# Nanobody mutants against a PadR family regulator

The target is a PadR family transcriptional regulator from unclassified Theionarchaea.

Target sequence: MRNEETGGDPKFEKNLISGIISLILLAITEKSKEPLYGYRIWKEMEARENGKVSLKQGTIYPVLRTLQKEGLLESEIRASESGPARKYYWITAKGKGTLKIWKESWYNTRDFVESILGGETHE

Starting nanobody, numbered sequentially like the target: QVQLQESGGGLVQAGGSLRLSCAASGSISISSAMGWYRQAPGKEREFVAAISWKGTTVYADSVKGRFTISRDNAKNTVYLQMNSLKPEDTAVYYCAVMKLFRLEVDYWGQGTQVTVSS

Structure prediction before any mutation:
């Protein structure tokens, strides 16, 4: 749900996204040509889920903090004209290398699942 | 369950080389990365290098260009070739199997001491 959790979010979909959230957030920052603050990162997720987001906005901030602590992202606090200062994130060289590894892990996982399903989406 | 056993540590002069090995027993997912961390006395354990099953690598800045991680999937073994060693590389080196999509380690080895004298 794009708003607060008021119901309607499938628990199954939320659990799937939570399991790969680090991959998703790191990939979003890698694709961006500019540093992004947390709300903007969350909006990029929302845009790719057709206006729906399986996770609350607030759930990404602990993950972003962890990615920064591990050296995959850097951050800087920047002033804002219309609100509190915002923490902007961008990917590091270590982050780019780690993302390549995580993408391989994702594709291996995807291929495994599809090998069981027969490569089709029904039946 | 997975067990990791490191070997190849020891004492070496600055500028020298060492090769660490990490033999894994048990089943490791082909989706899991393996890597090396190190811990110097009085410091936190820090990332050194990781390698995917397909051979994609990532290195900490402090070792890039001097260390090379590799793996032999048939032997379930990961290697760390350490060249141009410096006294600041002195640490206990730990082999690790990493959780998918996380910087959290699933399994640690027991560690092997590397000491670089000036």

All structures and binding effects here come from computation, not experiment.

## Mutant 1

Q: What happens when the nanobody changes K to G at position 54, V to Y at 58, L to F at 100 and F to P at 101?

A: Affinity is expected to fall sharply, so the starting design remains the incumbent. The mutant has no reliable bound structure. Originally, F101 in CDR3 rests against the target's I20, L23, W102, S105 and W106. Proline probably cannot cover this largely hydrophobic patch, though the other mutations may also contribute.

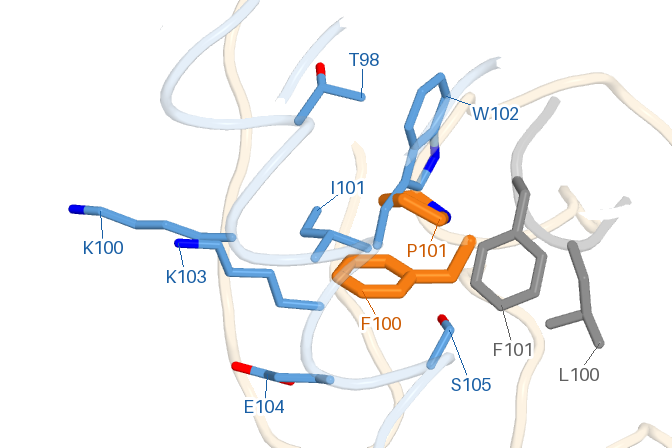
F to P at 101 and L to F at 100, overlaid on the earlier pose near target I101, W102 and S105, with old side chains gray, new ones orange and target residues blue. Here and below, any dashes link polar atoms that lie close in one sampled model; some don't hold up in repeat predictions, and the text doesn't count them.

## Mutant 2

Q: How does the binder respond to S to D at position 31 and V to T at 58?

A: The pair is expected to reduce affinity greatly. No convincing complex emerges. In the incumbent, S31 in CDR1 makes a backbone hydrogen bond to target S105, and V58 in CDR2 lies against target K94, G97 and I101. Aspartate adds charge and threonine replaces a methyl with a hydroxyl, but their effects cannot be separated.

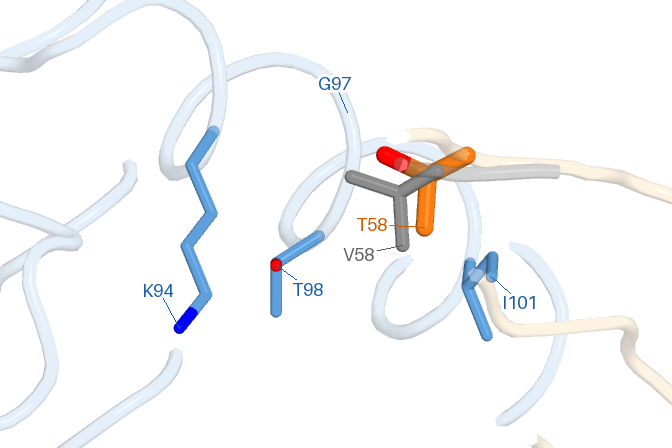
V to T at 58, with target K94, G97, T98 and I101.

## Mutant 3

Q: What follows from S to T at position 52 and V to M at 58, both in CDR2?

A: Lower affinity is expected. Like serine, T52 touches target I101 and hydrogen-bonds to target E104, while the longer M58 keeps valine's partners and also reaches target T98. Binder S31 and K54 gain hydrogen bonds, but framework F47 loses contact with target K94. The added bulk may shift the binder, though the contacts do not clearly explain the decline.

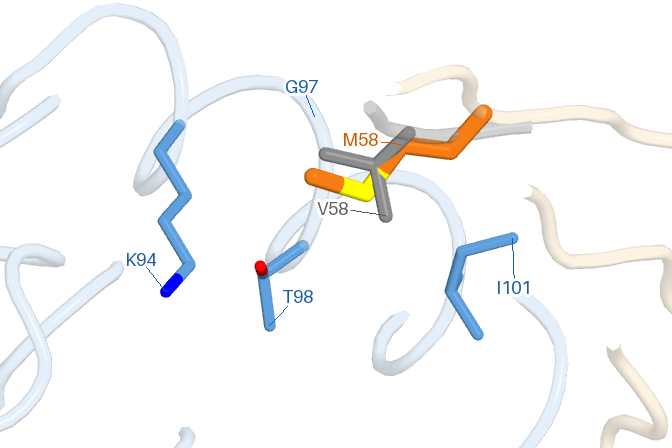
V to M at 58, beside target K94, G97, T98 and I101.

## Mutant 4

Q: What is the effect of I to W at position 51 with V to Q at 58?

A: A large loss of affinity is expected. The binder's placement becomes uncertain. Its I51 only grazes target I101 in the incumbent, so a bulky tryptophan might disturb CDR2 itself. Glutamine also replaces valine's compact hydrophobic surface with a longer, polar one.

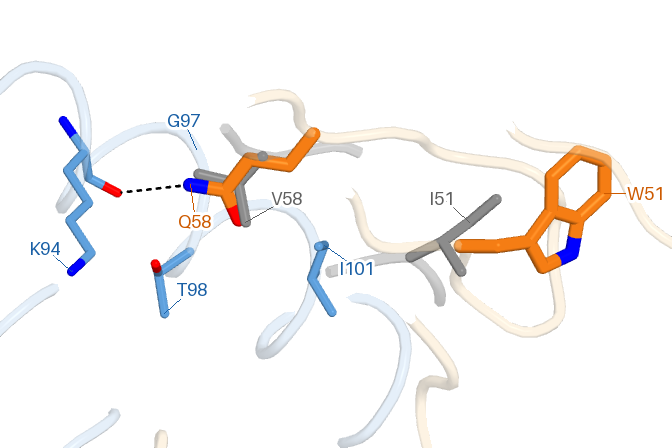
V to Q at 58 and I to W at 51, shown with target K94, G97, T98 and I101.

## Mutant 5

Q: How does the binder fare with S to W at position 52, K to N at 54, T to Y at 56 and L to Y at 100?

A: These mutations are expected to reduce affinity severely. No dependable binding arrangement is found. The incumbent's small S52 and T56 both touch target I101 and hydrogen-bond to target E104. Large rings plausibly crowd this spot and break those bonds, although no mutation is tested alone.

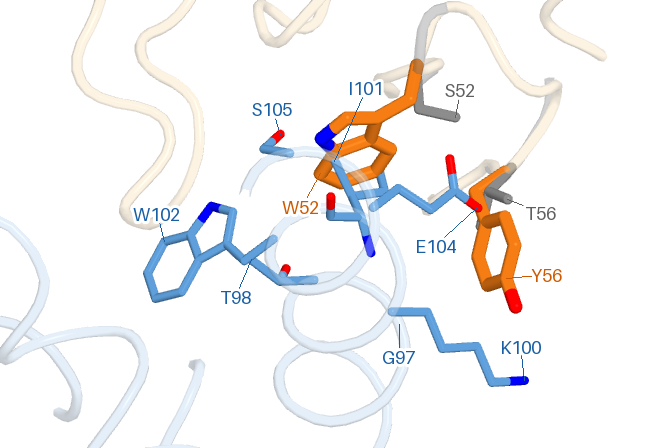
T to Y at 56 and S to W at 52, superimposed on the earlier pose near target K100, I101 and E104.

## Mutant 6

Q: What comes of S to T at position 31, S to N at 52 and R to L at 102?

A: Affinity is expected to decrease. Binder N52 preserves serine's contacts, but T31 loses the backbone bond to target S105 and merely brushes target N108. Binder L102 gives up arginine's faint contact with target W102. Binder W53 now leans on target E104, S105 and N108, apparently without making up for the losses.

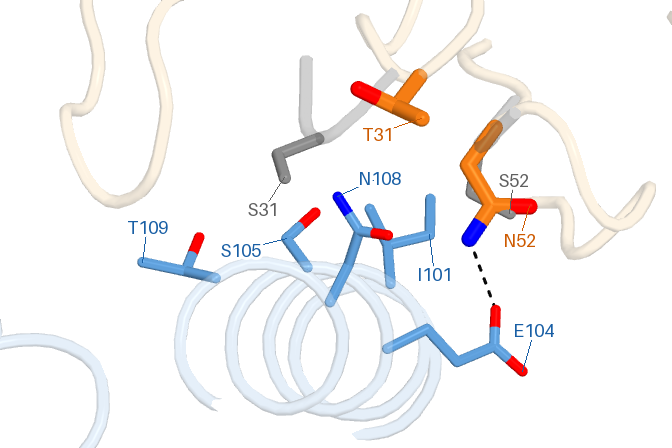
S to N at 52 and S to T at 31, with target I101, E104, S105 and N108.

## Mutant 7

Q: What do L to Q at position 100 and V to P at 105, both in CDR3, do?

A: Together they are expected to enhance affinity, and this mutant becomes the incumbent. Leucine hardly reaches target S105 and T109, whereas glutamine hydrogen-bonds to both, its amide suiting their hydroxyls. Binder position 105 has no lasting target contact before or after, but proline may stiffen the loop. Binder L103 also gains a backbone hydrogen bond to target E70.

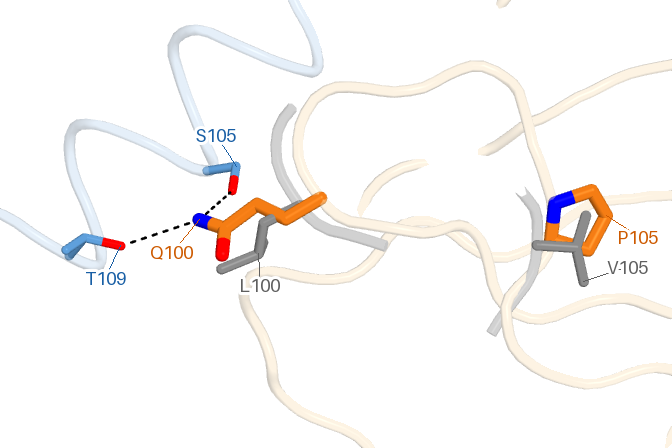
L to Q at 100 and V to P at 105, with target S105 and T109.

## Mutant 8

Q: With Q100 and P105 carried forward, what results from S to K at position 31, S to D at 52, F to M at 101 and L to H at 103?

A: Expected affinity drops steeply. The mutant yields no trustworthy complex. Binder D52 would put negative charge beside target E104, where serine forms a hydrogen bond. The mutations also remove the binder's F101 ring and make position 103 more polar, where leucine contacts target E70, L72 and T98. Any of these could matter.

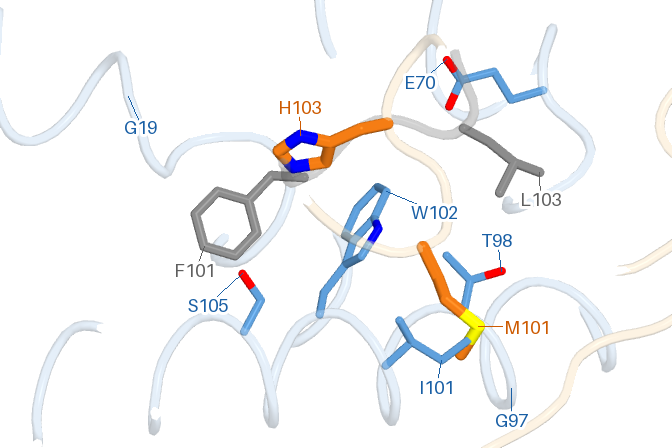
F to M at 101 and L to H at 103, placed on the earlier pose near target E70, T98 and W102.

## Mutant 9

Q: How do K to R at position 54, V to N at 58 and L to P at 103 compare with the incumbent?

A: Affinity is expected to stay about the same, and the incumbent stands. Binder R54 adds a hydrogen bond to target N108, and N58 trades some packing for a bond to the backbone of target K94. Binder P103 picks up target L67 and W102 but loses target T98 and the bond to E70. Binder I30 and S31 lose backbone bonds too, so gains and losses may cancel.

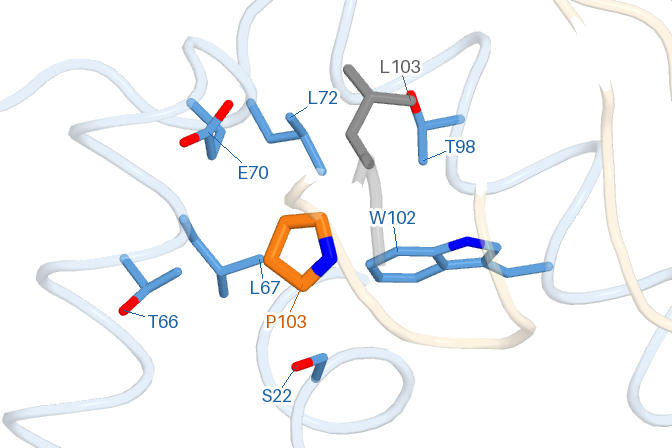
L to P at 103, among target L67, E70, L72, T98 and W102.

## Mutant 10

Q: What if the binder changes S to N at position 31 and Q back to L at 100?

A: Little change in affinity is expected, so neither mutation is kept. Leucine forfeits glutamine's hydrogen bonds to target S105 and T109, and binder I30 loses its bond to target N108. However, binder N31 keeps the backbone bond to S105 and adds bonds to N108 and T109. An amide from CDR1 may therefore stand in for one from CDR3.

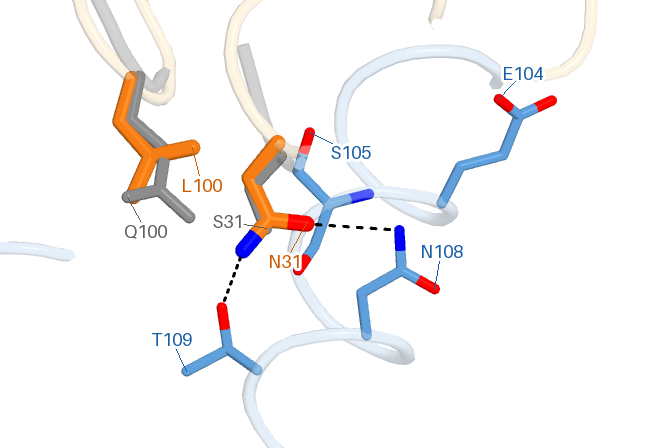
S to N at 31 and Q to L at 100, near target S105, N108 and T109.

## Mutant 11

Q: What is the result of I to S at position 30, S to D at 32, V to N at 58 and L to P at 103?

A: This combination is expected to enhance affinity and becomes the incumbent. Binder N58 again bonds to the backbone of target K94, and P103 nestles against target T66, L67, E70 and W102. Binder S30 abandons isoleucine's contact with target N108, and D32 has no steady partner. Binder K54 gains bonds to target E104 and N108.

Mutant 9 shares N58 and P103 without an expected gain, so the difference seems to lie in the CDR1 mutations or in keeping K54.

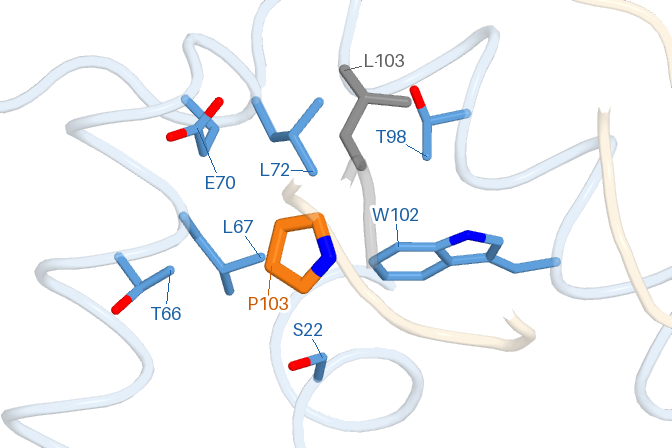
L to P at 103, beside target T66, L67, E70 and W102.

## Mutant 12

Q: On this background, what do K to G at position 54, M to W at 98 and D to A at 106 bring?

A: Higher affinity is expected, making this the new incumbent. Binder G54 retains the backbone bond to target E104 but sheds lysine's packing and its bond to N108. Binder positions 98 and 106 make no steady target contact before or after, so any effect is probably indirect. Framework Y37 gains a hydrogen bond to target K94, and a like-charge encounter between binder E104 and target E70 eases. No single mutation can be credited.

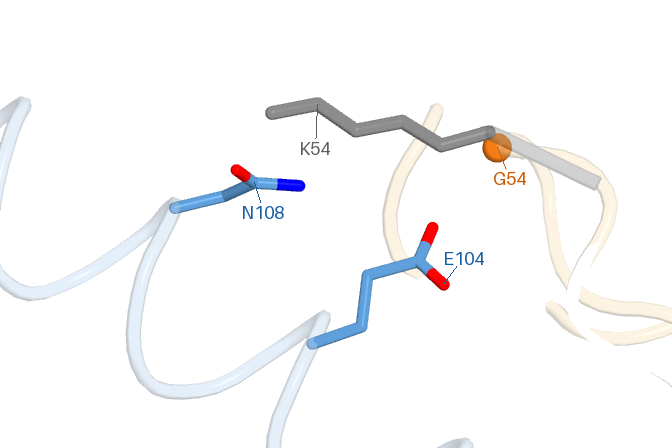
K to G at 54, with target E104 and N108.

## Mutant 13

Q: With G54, W98 and A106 in place, what happens on changing G to N at position 54 and F to Y at 101?

A: The mutations are expected to reduce affinity drastically. The binder docks differently: Y101 leaves phenylalanine's patch to contact target Y61 and make a backbone bond to R86, while N54 loses the bond to target E104. Tyrosine's hydroxyl may suit the hydrophobic patch poorly, or asparagine may alter the CDR2 turn.

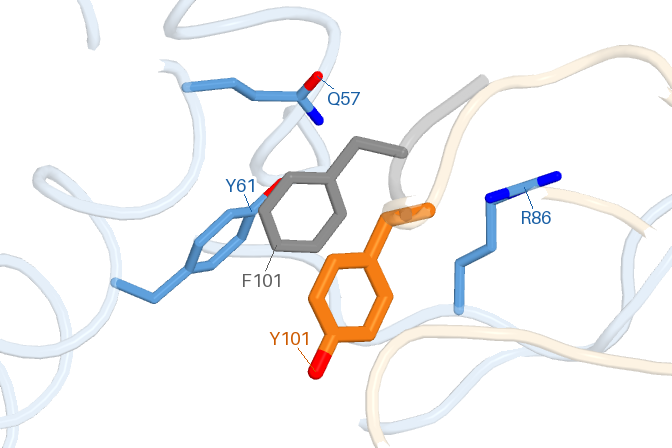
F to Y at 101, with the old binder overlaid on the new pose near target Q57, Y61 and R86.

## Mutant 14

Q: What about S to I at position 31 and P to Q at 105?

A: Much lower affinity is expected. No bound structure can be assigned with confidence. The incumbent's S31 only skims target S105, and its P105 scarcely meets target E70, so lost contacts explain little. Isoleucine may fit poorly on this polar surface, or removing proline may loosen CDR3.

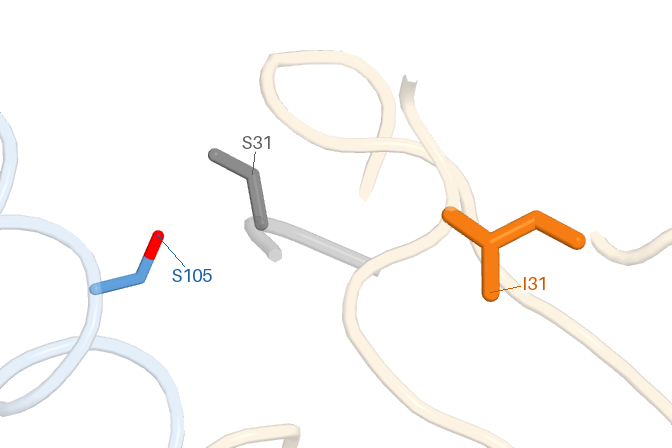
S to I at 31, laid over the earlier pose beside target S105.

## Mutant 15

Q: What is the effect of I to T at position 51, T to Q at 56 and F to M at 101?

A: This set is expected to reduce affinity. Binder T51 stays marginal, like isoleucine, but Q56 loses threonine's hydrogen bond to target E104 and its contact with target K100. Binder M101 reaches the same residues as phenylalanine, though a flexible chain may fill the patch less well than a ring.

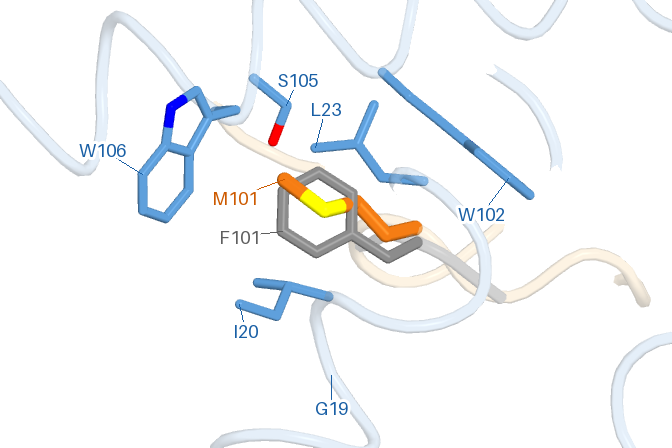
F to M at 101, against target I20, L23, W102, S105 and W106.

## The final design

Mutant 12 is the best overall, with a confidently modelled interface and far higher expected affinity than the start. It combines the mutations of mutants 7, 11 and 12.

Final sequence: QVQLQESGGGLVQAGGSLRLSCAASGSISSSDAMGWYRQAPGKEREFVAAISWGGTTNYADSVKGRFTISRDNAKNTVYLQMNSLKPEDTAVYYCAVWKQFRPEPAYWGQGTQVTVSS

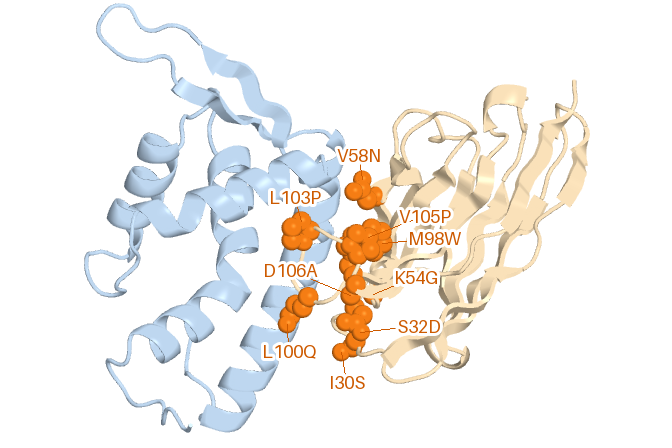
The final complex, with the target pale blue, the binder pale orange and side chains that differ from the start as orange spheres.

## What the target wants

The predictions favor phenylalanine at binder position 101, against target I20, L23, W102 and W106. Nearby, they favor an amide at 100 for target S105 and T109, proline at 103 against target T66, L67, E70 and W102, and proline at 105, perhaps for loop shape.

In CDR2, they favor small hydroxyl side chains at 52 and 56 and glycine at 54, all bonding to target E104. Asparagine at 58 bonds to target T98 and the backbone of K94, a residue also held by framework Y37 and F47.

The predictions argue against replacing binder F101 or S52, enlarging T56, or placing charged or branched side chains at 31. Because every mutant combines mutations, these preferences remain inferences.